# Fitting a helical minibinder to a HipA subdomain protein

A site that mixes exposed backbone, small polar groups and hydrophobic side chains poses a chemical problem. A binder must cover the nonpolar surface while compensating any polar group that it takes away from water. The target here, a HipA N-terminal subdomain 1 domain-containing protein from Bacteroidota, presented such a site, built from both loops and helices.

Target sequence: MINYLKQLFSKSEEPHADVEVLLPKGENATFELRVDKLVIGTLHCENGVWEFKYTEDFKKNGGNYNHIAGFSNLNKVYTNDSLWPFFQTRIPGLKQPAVKEILKKEHINESNELELLKRFGKKTISNPYELELV

Starting minibinder, 83 residues: MDFIDSLTPEEFEELKELLEKYGISIDTIKELMEKFEKESLTLSDVVKRLHEASGGNLSEEVLDEVYIKLEKLLNDYEWRNFN

A model of the two together, with the target as the first chain:
């Protein structure tokens, strides 16, 4: 588990301006979860806090599709300090040799869920959903 | 497809523990995953059929948990065998 939020709340001990300057620009991102041309929902990350919500288009026009696993309430805005299991499964086991090679070659921090999701999360073979960085 | 046979011992035990927790037969999952490959189903189709096979006795939360476990196992299988 990445303890990013606890580090932010610990700033009162001895805040470092360098820590705020060193935060990666990619800490904020938005993804669209799509099937065909239908955008099901948006997944947003801001400083390690994740938000998922369904689109109004999906609520109106997605009647032939099941809810996304773990997100049964179409009207709820979900928030969490880490990725939910549905999205985590799109990231392969990090100990696999092919995955380790990619992490090393591309300088991806294996503790950074956002970097991992950007690199690995777009497609799977197990379902028709695509997760597109916007 | 030999998806179930391709699982590591740890992966198999994790799947087995989940299924036993909810009273789901491993044989039912094996059959569904064979059809998944042969009929080009989605995992949503698989869990819908699991729900029907249980006589509607599995909650939405249980079906979601099974979906998520199978998706994880399939993605790791793909990376092991095709990447």
């Amino acid at each position: 588990m990445i303890n990013y939020l606890k580090q932010l709340f610990s700033k009162s001990e001895e805040p470092h301006a360098d820590v705020e300057v060193l935060l990666p620009k990619g800490e904020n991102a938005t993804f669209e979860l799509r099937v065909d041309k239908l955008v099901i929902g948006t997944l947003h990350c801001e400083n390690g806090v994740w938000e998922f919500k369904y689109t109004e288009d999906f609520k109106k026009n997605g009647g032939n599709y099941n809810h996304i696993a773990g997100f049964s309430n179409l009207n709820k805005v979900y928030t969490n300090d880490s990725l939910w299991p549905f999205f985590q499964t799109r990231i392969p086991g990090l100990k696999q040799p092919a995955v380790k090679e990619i992490l090393k070659k591309e300088h991806i921090n294996e503790s950074n869920e956002l970097e991992l999701l950007k690199r690995f999360g777009k497609k799977t073979i197990s379902n028709p959903y695509e997760l597109e960085l916007v | 497809m030999d998806f179930i046979d391709s699982l590591t011992p740890e992966e198999f035990e994790e799947l087995k523990e989940l299924l036993e927790k909810y009273g789901i037969s491993i044989d039912t999952i094996k059959e569904l995953m064979e059809k998944f490959e042969k009929e080009s189903l989605t995992l949503s189709d698989v869990v819908k059929r699991l729900h029907e096979a249980s006589g509607g006795n599995l909650s939405e939360e249980v079906l979601d948990e099974v979906y998520i476990k199978l998706e994880k196992l399939l993605n790791d299988y793909e990376w092991r065998n095709f990447n």

The starting design lay against the target mainly through its fourth helix, with further contacts near the start of its third. Each mutant carried a substitution in the binder and was compared with the baseline, the best design up to that point. All structures and outcomes came from computer prediction, and none was measured experimentally.

## p.Ser44Glu

Against the starting design, p.Ser44Glu was predicted to make a better binder. Ser44, in helix 3, had only grazed target Asn66 and Tyr129, whereas glutamate lay against Tyr129 and hydrogen-bonded to it. The longer side chain probably bridged a gap that serine could not. This mutant became the baseline.

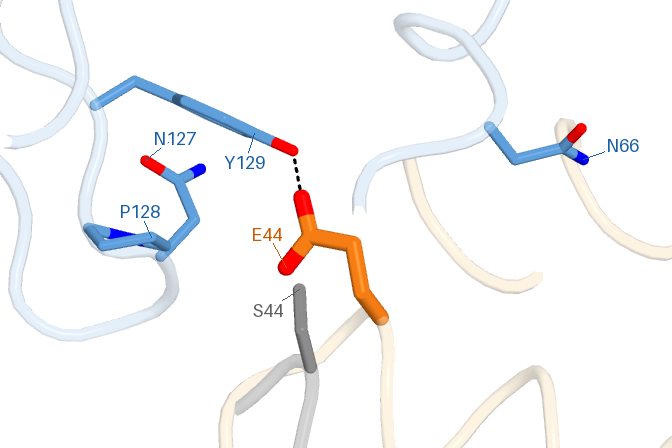
Close-up of p.Ser44Glu, with the old side chain in gray, the new one in orange, and target Asn66, Asn127, Pro128 and Tyr129 in blue. In every panel, a dashed line is a polar contact in that particular model; the text follows the consensus of the predictions, so the two can differ.

## p.Glu60Ala

As a result of p.Glu60Ala, predicted affinity was neither gained nor lost. Glu60, in helix 4, had rested against target His67 and hydrogen-bonded to it, while alanine scarcely reached it. A surface hydrogen bond can be worth little when water offers an equally good partner, which may have applied here. The baseline was kept.

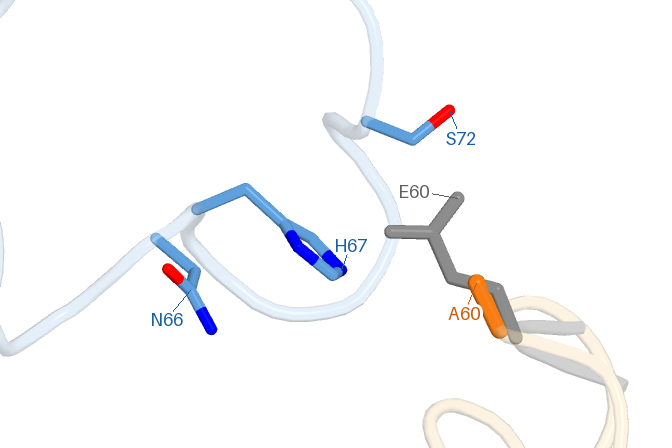
p.Glu60Ala beside target Asn66, His67 and Ser72.

## p.Asp76Tyr

The p.Asp76Tyr mutant underperformed the baseline in the prediction and was dropped. Asp76, in helix 4, had hydrogen-bonded to target Gln96 and the backbone of Gly93. Tyrosine exchanged those bonds for contact with target Pro92 and Gly93. This loop apparently suited a compact hydrogen-bond acceptor better than a broad ring.

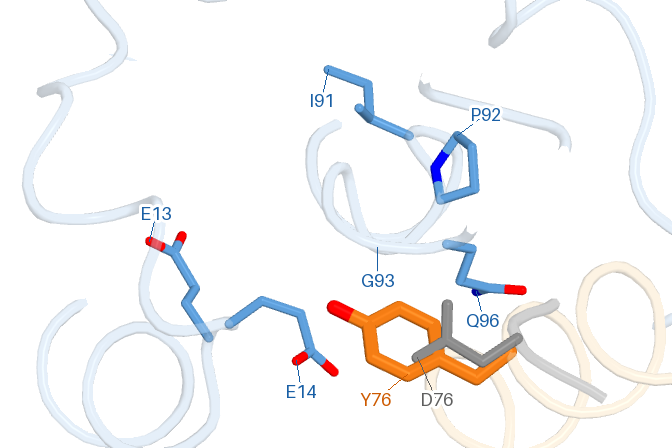
p.Asp76Tyr with target residues including Pro92, Gly93 and Gln96.

## p.Glu71Tyr

Once p.Glu71Tyr was made, the modelled interaction was undermined. Glu71, in helix 4, had hydrogen-bonded to target Thr89 and Asn127. Tyrosine spread across target Thr89, Arg90, Thr124, Ser126 and Asn127, bonding to Arg90 and Asn127. However, binder Phe36 and Leu43 lost their hold on target Ser126. The bulky ring may have made its own contacts at the expense of the overall fit, and it was not kept.

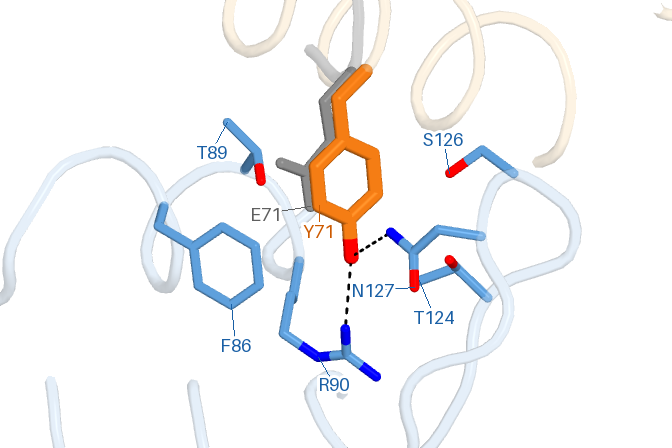
p.Glu71Tyr among target Phe86, Thr89, Arg90, Thr124, Ser126 and Asn127.

## p.Leu43Ile

Compared with the baseline, p.Leu43Ile was predicted to leave binding about unchanged. Leu43, in helix 3, had touched target Ser126 and shared a backbone-to-backbone hydrogen bond with it. Isoleucine only brushed that serine, and binder Tyr67 lost its bond to target Asn127. Binder Glu71 gained a bond to Ser126, perhaps offsetting the losses. Leucine stayed.

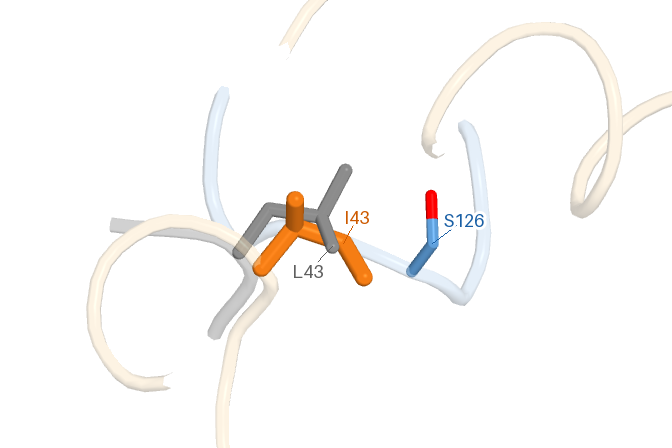
p.Leu43Ile next to target Ser126.

## p.Glu14Asn

Computed affinity neither rose nor fell appreciably with p.Glu14Asn. Neither side chain at this helix 1 position made lasting contact with the target, so removing the charge probably had little to disturb. The baseline stood.

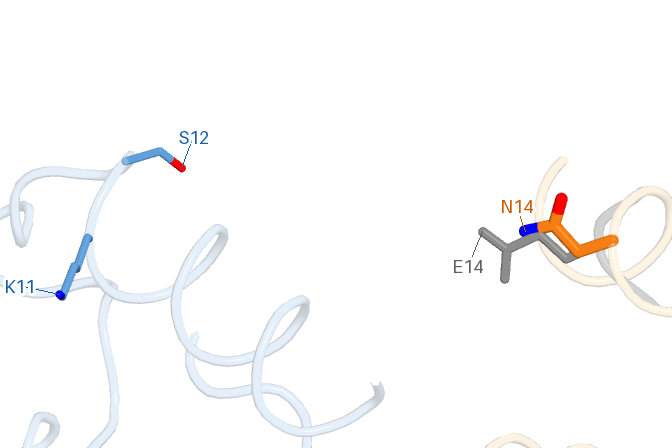
p.Glu14Asn with target Lys11 and Ser12.

## p.Glu60Ser

When p.Glu60Ser was assessed, the modelled binder performed like the baseline, which was retained. Serine gave up glutamate's hydrogen bond to target His67 and made only glancing contact. Together with the alanine result, this suggested that the bond from position 60 was dispensable.

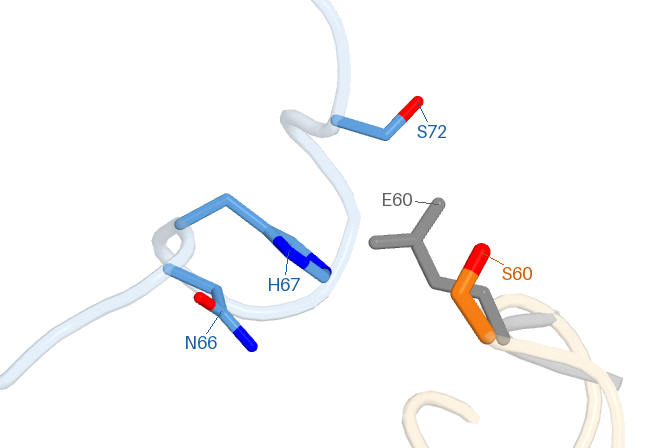
p.Glu60Ser beside target Asn66, His67 and Ser72.

## p.Glu10Gly

With p.Glu10Gly in place, the predicted interaction was preserved. Glu10, in helix 1, had only skimmed target Glu13, and glycine made no persistent contact. Glycine can destabilize a helix, but no penalty was apparent at this peripheral position. The substitution was not carried forward.

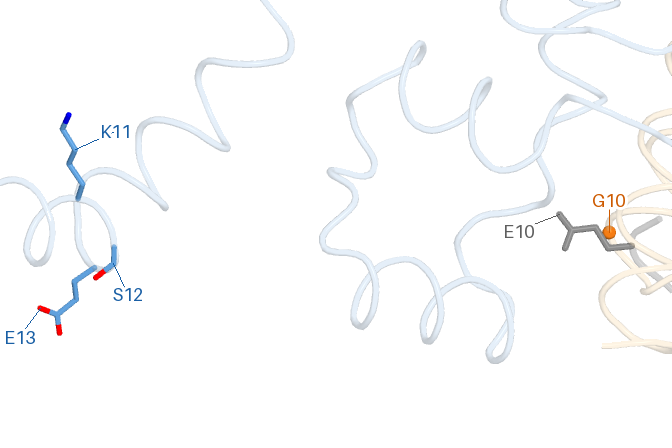
p.Glu10Gly with target Lys11, Ser12 and Glu13.

## p.Asp64Asn

Against the baseline, p.Asp64Asn was predicted to make a far poorer binder, and it was discarded. Asp64, in helix 4, had nestled against target His67 and Ala69, hydrogen-bonding to His67 and the Gly70 backbone. The mutant could not be placed reliably on the target, so its contacts could not be read. Asparagine has nearly the shape of aspartate, but lacks the charge and replaces an acceptor oxygen with a donor group. The loop therefore seemed to need the carboxylate itself.

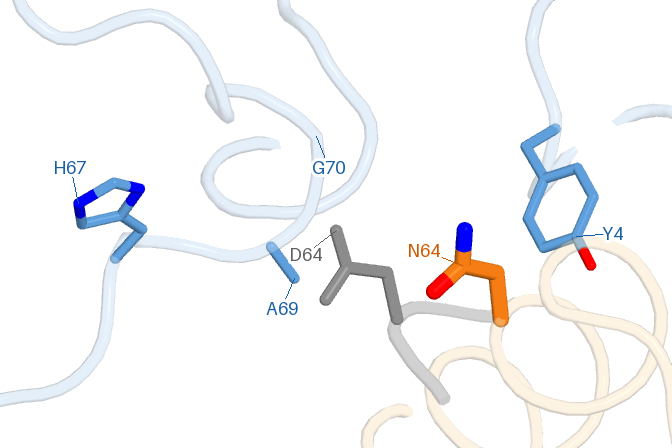
p.Asp64Asn with target Tyr4, His67, Ala69 and Gly70.

## p.Trp79Ile

As a result of p.Trp79Ile, much predicted affinity was lost. Trp79, late in helix 4, had covered a hydrophobic patch formed by target Pro92, Val99, Ile102 and Phe120. Isoleucine reached only Pro92 and Gln96, the binder shifted, and its Asp76 lost the bonds to target Gly93 and Gln96. A smaller hydrophobic side chain apparently could not span the patch or hold its neighbours in place. Tryptophan was retained.

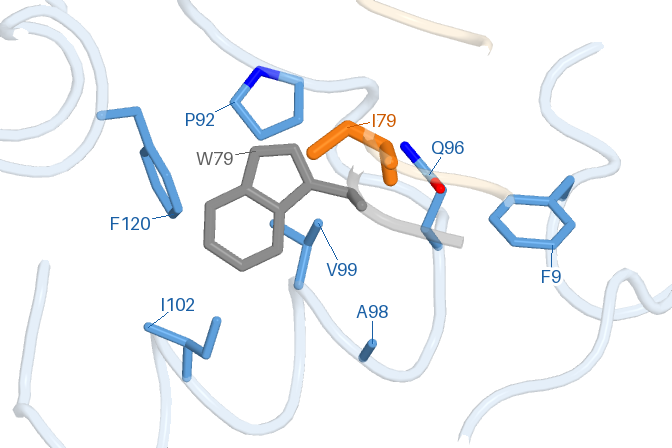
p.Trp79Ile with target residues including Pro92, Gln96, Val99, Ile102 and Phe120.

## p.Glu65Ile

The p.Glu65Ile mutant was computed to perform like the baseline and was not adopted. Glu65, in helix 4, had no stable partner on the target. Isoleucine met target Tyr4 and Leu5, while binder Glu61 and Ile68 picked up target Met1 and Phe9, respectively. The contacts did not explain why this extra coverage of the target's N-terminus brought no benefit.

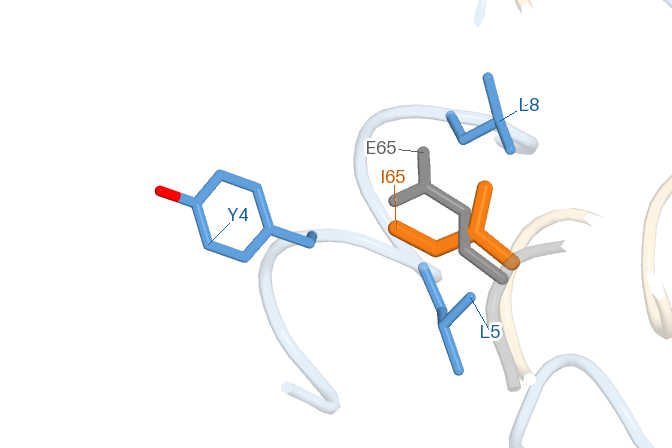
p.Glu65Ile beside target Tyr4, Leu5 and Leu8.

## p.Glu71Ala

Once p.Glu71Ala was made, the predicted interaction was greatly strengthened. Alanine gave up glutamate's hydrogen bonds to target Thr89 and Asn127, but still touched Thr89 and bonded through its own backbone to target Ser126. Further along the helix, binder Asn75 gained contact with target Arg90 and a bond to Thr124, and binder Glu78 bonded to the backbone of target Ile125. Some contacts from binder Phe36, Thr42 and Leu43 were lost.

A small side chain plausibly let helix 4 settle closer without burying a charge, which also fitted tyrosine's poor showing. This mutant became the baseline, with Glu44 retained.

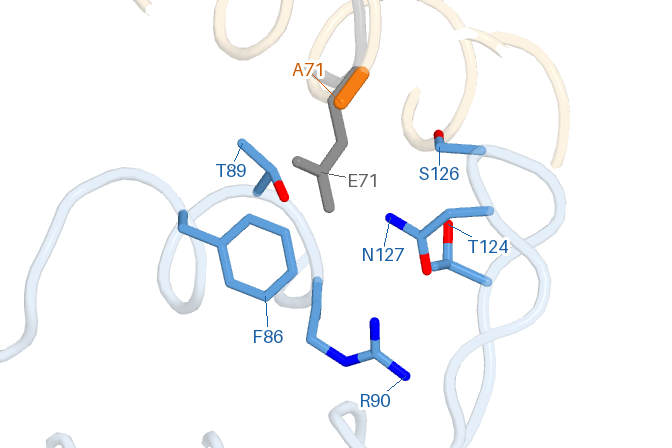
p.Glu71Ala among target Phe86, Thr89, Arg90, Thr124, Ser126 and Asn127.

## p.Leu43Thr

Relative to the new baseline, p.Leu43Thr was predicted to give a much poorer binder. Leucine had leaned on target Ser126, whereas threonine met Ala69 instead. Binder Tyr67 gained a bond to the Ser126 backbone, but binder Glu78 lost its bond to target Ile125. Similarly branched isoleucine had been tolerated, albeit on the earlier baseline, so threonine's polarity or smaller size was the likelier cause. Leucine was kept.

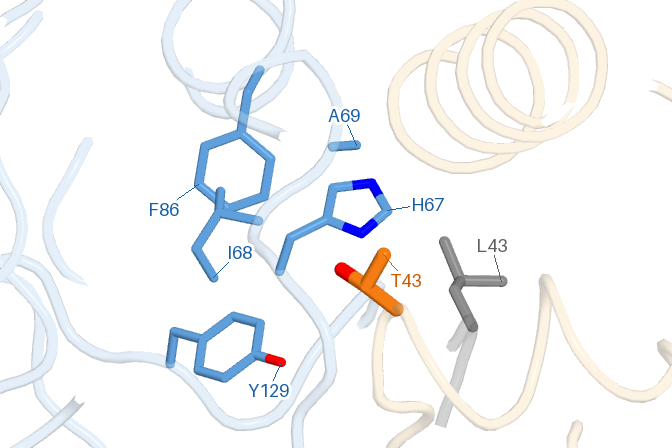
p.Leu43Thr, with the old binder laid onto the new pose, near target His67, Ile68, Ala69, Phe86 and Tyr129.

## p.Glu78Val

Predicted affinity was lost through p.Glu78Val, which was set aside. At this helix 4 position, valine kept glutamate's contact with target Ile125 but could not hydrogen-bond to its backbone. Binder Asn75 also lost contact with target Arg90. The cost may have come from lost polarity or from valine's branching next to the backbone, which helices accommodate poorly.

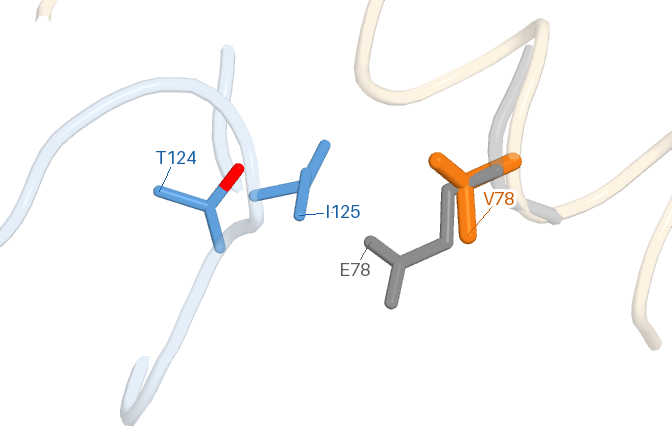
p.Glu78Val beside target Thr124 and Ile125.

## p.Glu61Asp

On assessment, p.Glu61Asp roughly matched the baseline's predicted performance. Although position 61 lay in helix 4, neither acid engaged the target consistently, so shortening the side chain presumably changed little. Glutamate remained.

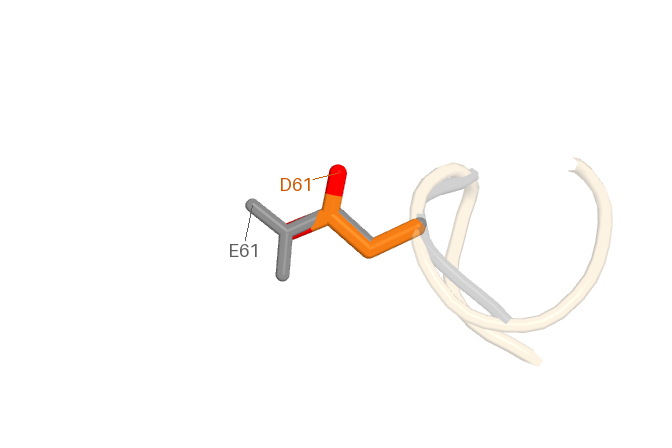
p.Glu61Asp, with no target residue close enough to be drawn.

## p.Glu78Asn

After p.Glu78Asn, the modelled interaction held at about the baseline level. Like valine, asparagine touched target Ile125 without bonding to its backbone, and binder Asn75 again parted from target Arg90. Those losses alone therefore could not explain valine's penalty, leaving its nonpolar character or branched shape as better candidates. The baseline kept Glu78.

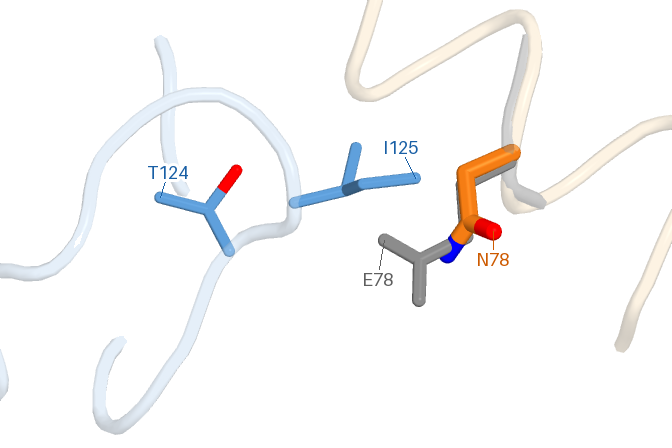
p.Glu78Asn beside target Thr124 and Ile125.

## p.Trp79Phe

Against the baseline, p.Trp79Phe was predicted to leave a poorer binder. Phenylalanine kept tryptophan's contacts with target Pro92, Val99, Ile102 and Phe120 and added Ala98, but binder Asp76 and Arg80 lost their hydrogen bonds to target Gln96. The smaller ring seemed to cover the patch better than isoleucine had, yet without supporting the adjacent polar contacts. Tryptophan stayed.

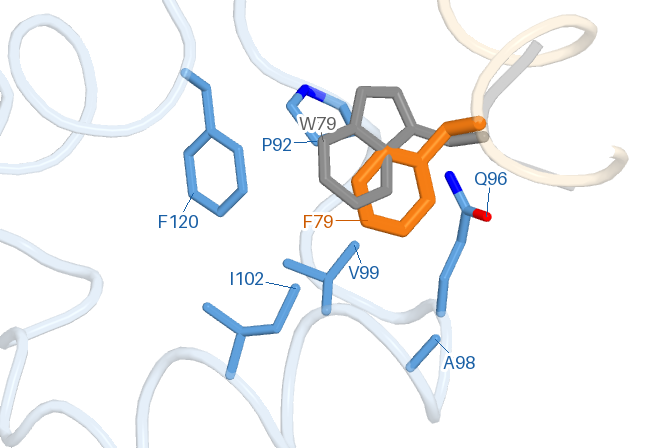
p.Trp79Phe among target Pro92, Gln96, Ala98, Val99, Ile102 and Phe120.

## p.Leu43Phe

As a result of p.Leu43Phe, computed affinity fell sharply, and the mutant was rejected. The ring lay against target Ala69 and Tyr129 instead of Ser126. Binder Glu44 no longer rested on Tyr129, and binder Ala71 and Glu78 lost their bonds to target Ser126 and Ile125, respectively. Phenylalanine may have crowded its neighbours, suggesting that size mattered here as well as hydrophobicity.

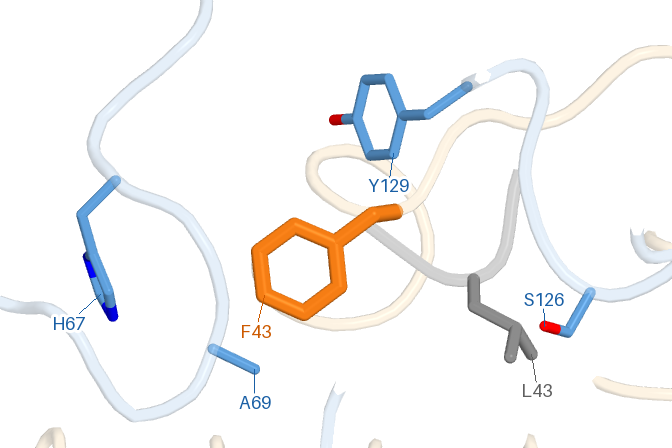
p.Leu43Phe with target His67, Ala69, Ser126 and Tyr129.

## p.Ser44Glu + p.Glu71Ala

The best design overall carried p.Ser44Glu + p.Glu71Ala. It was predicted to bind far better than the starting design, and its interface was modelled with confidence.

Final sequence: MDFIDSLTPEEFEELKELLEKYGISIDTIKELMEKFEKESLTLEDVVKRLHEASGGNLSEEVLDEVYIKLAKLLNDYEWRNFN

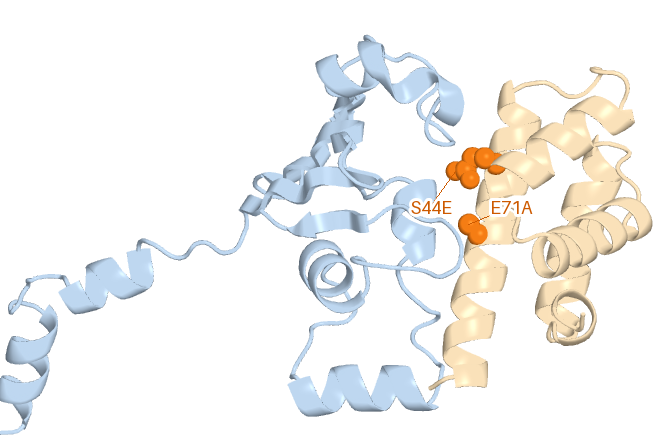
The whole final complex, with the target in pale blue, the binder in pale orange and the side chains from p.Ser44Glu + p.Glu71Ala as orange spheres.

## What this target wanted from a binder

The predictions favored an interface carried by helix 4, with a carboxylate at binder position 64 for the target's His67–Gly70 loop and tryptophan at 79 for the hydrophobic patch. Between them, they favored small alanine at 71, facing target Thr89 and Ser126, and aspartate at 76, facing target Gly93 and Gln96. Position 78 accepted either polar glutamate or asparagine. In helix 3, the preferences were a medium-sized aliphatic residue at 43 and glutamate at 44, within reach of target Tyr129. Binder positions 10, 14, 60, 61 and 65 tolerated the substitutions tried.

The predictions argued against an amide at 64, smaller side chains at 79, tyrosine at 71 or 76, valine at 78, and threonine or phenylalanine at 43. Extra contacts alone were a poor guide, and bulk that pulled neighbouring residues off the target was best avoided.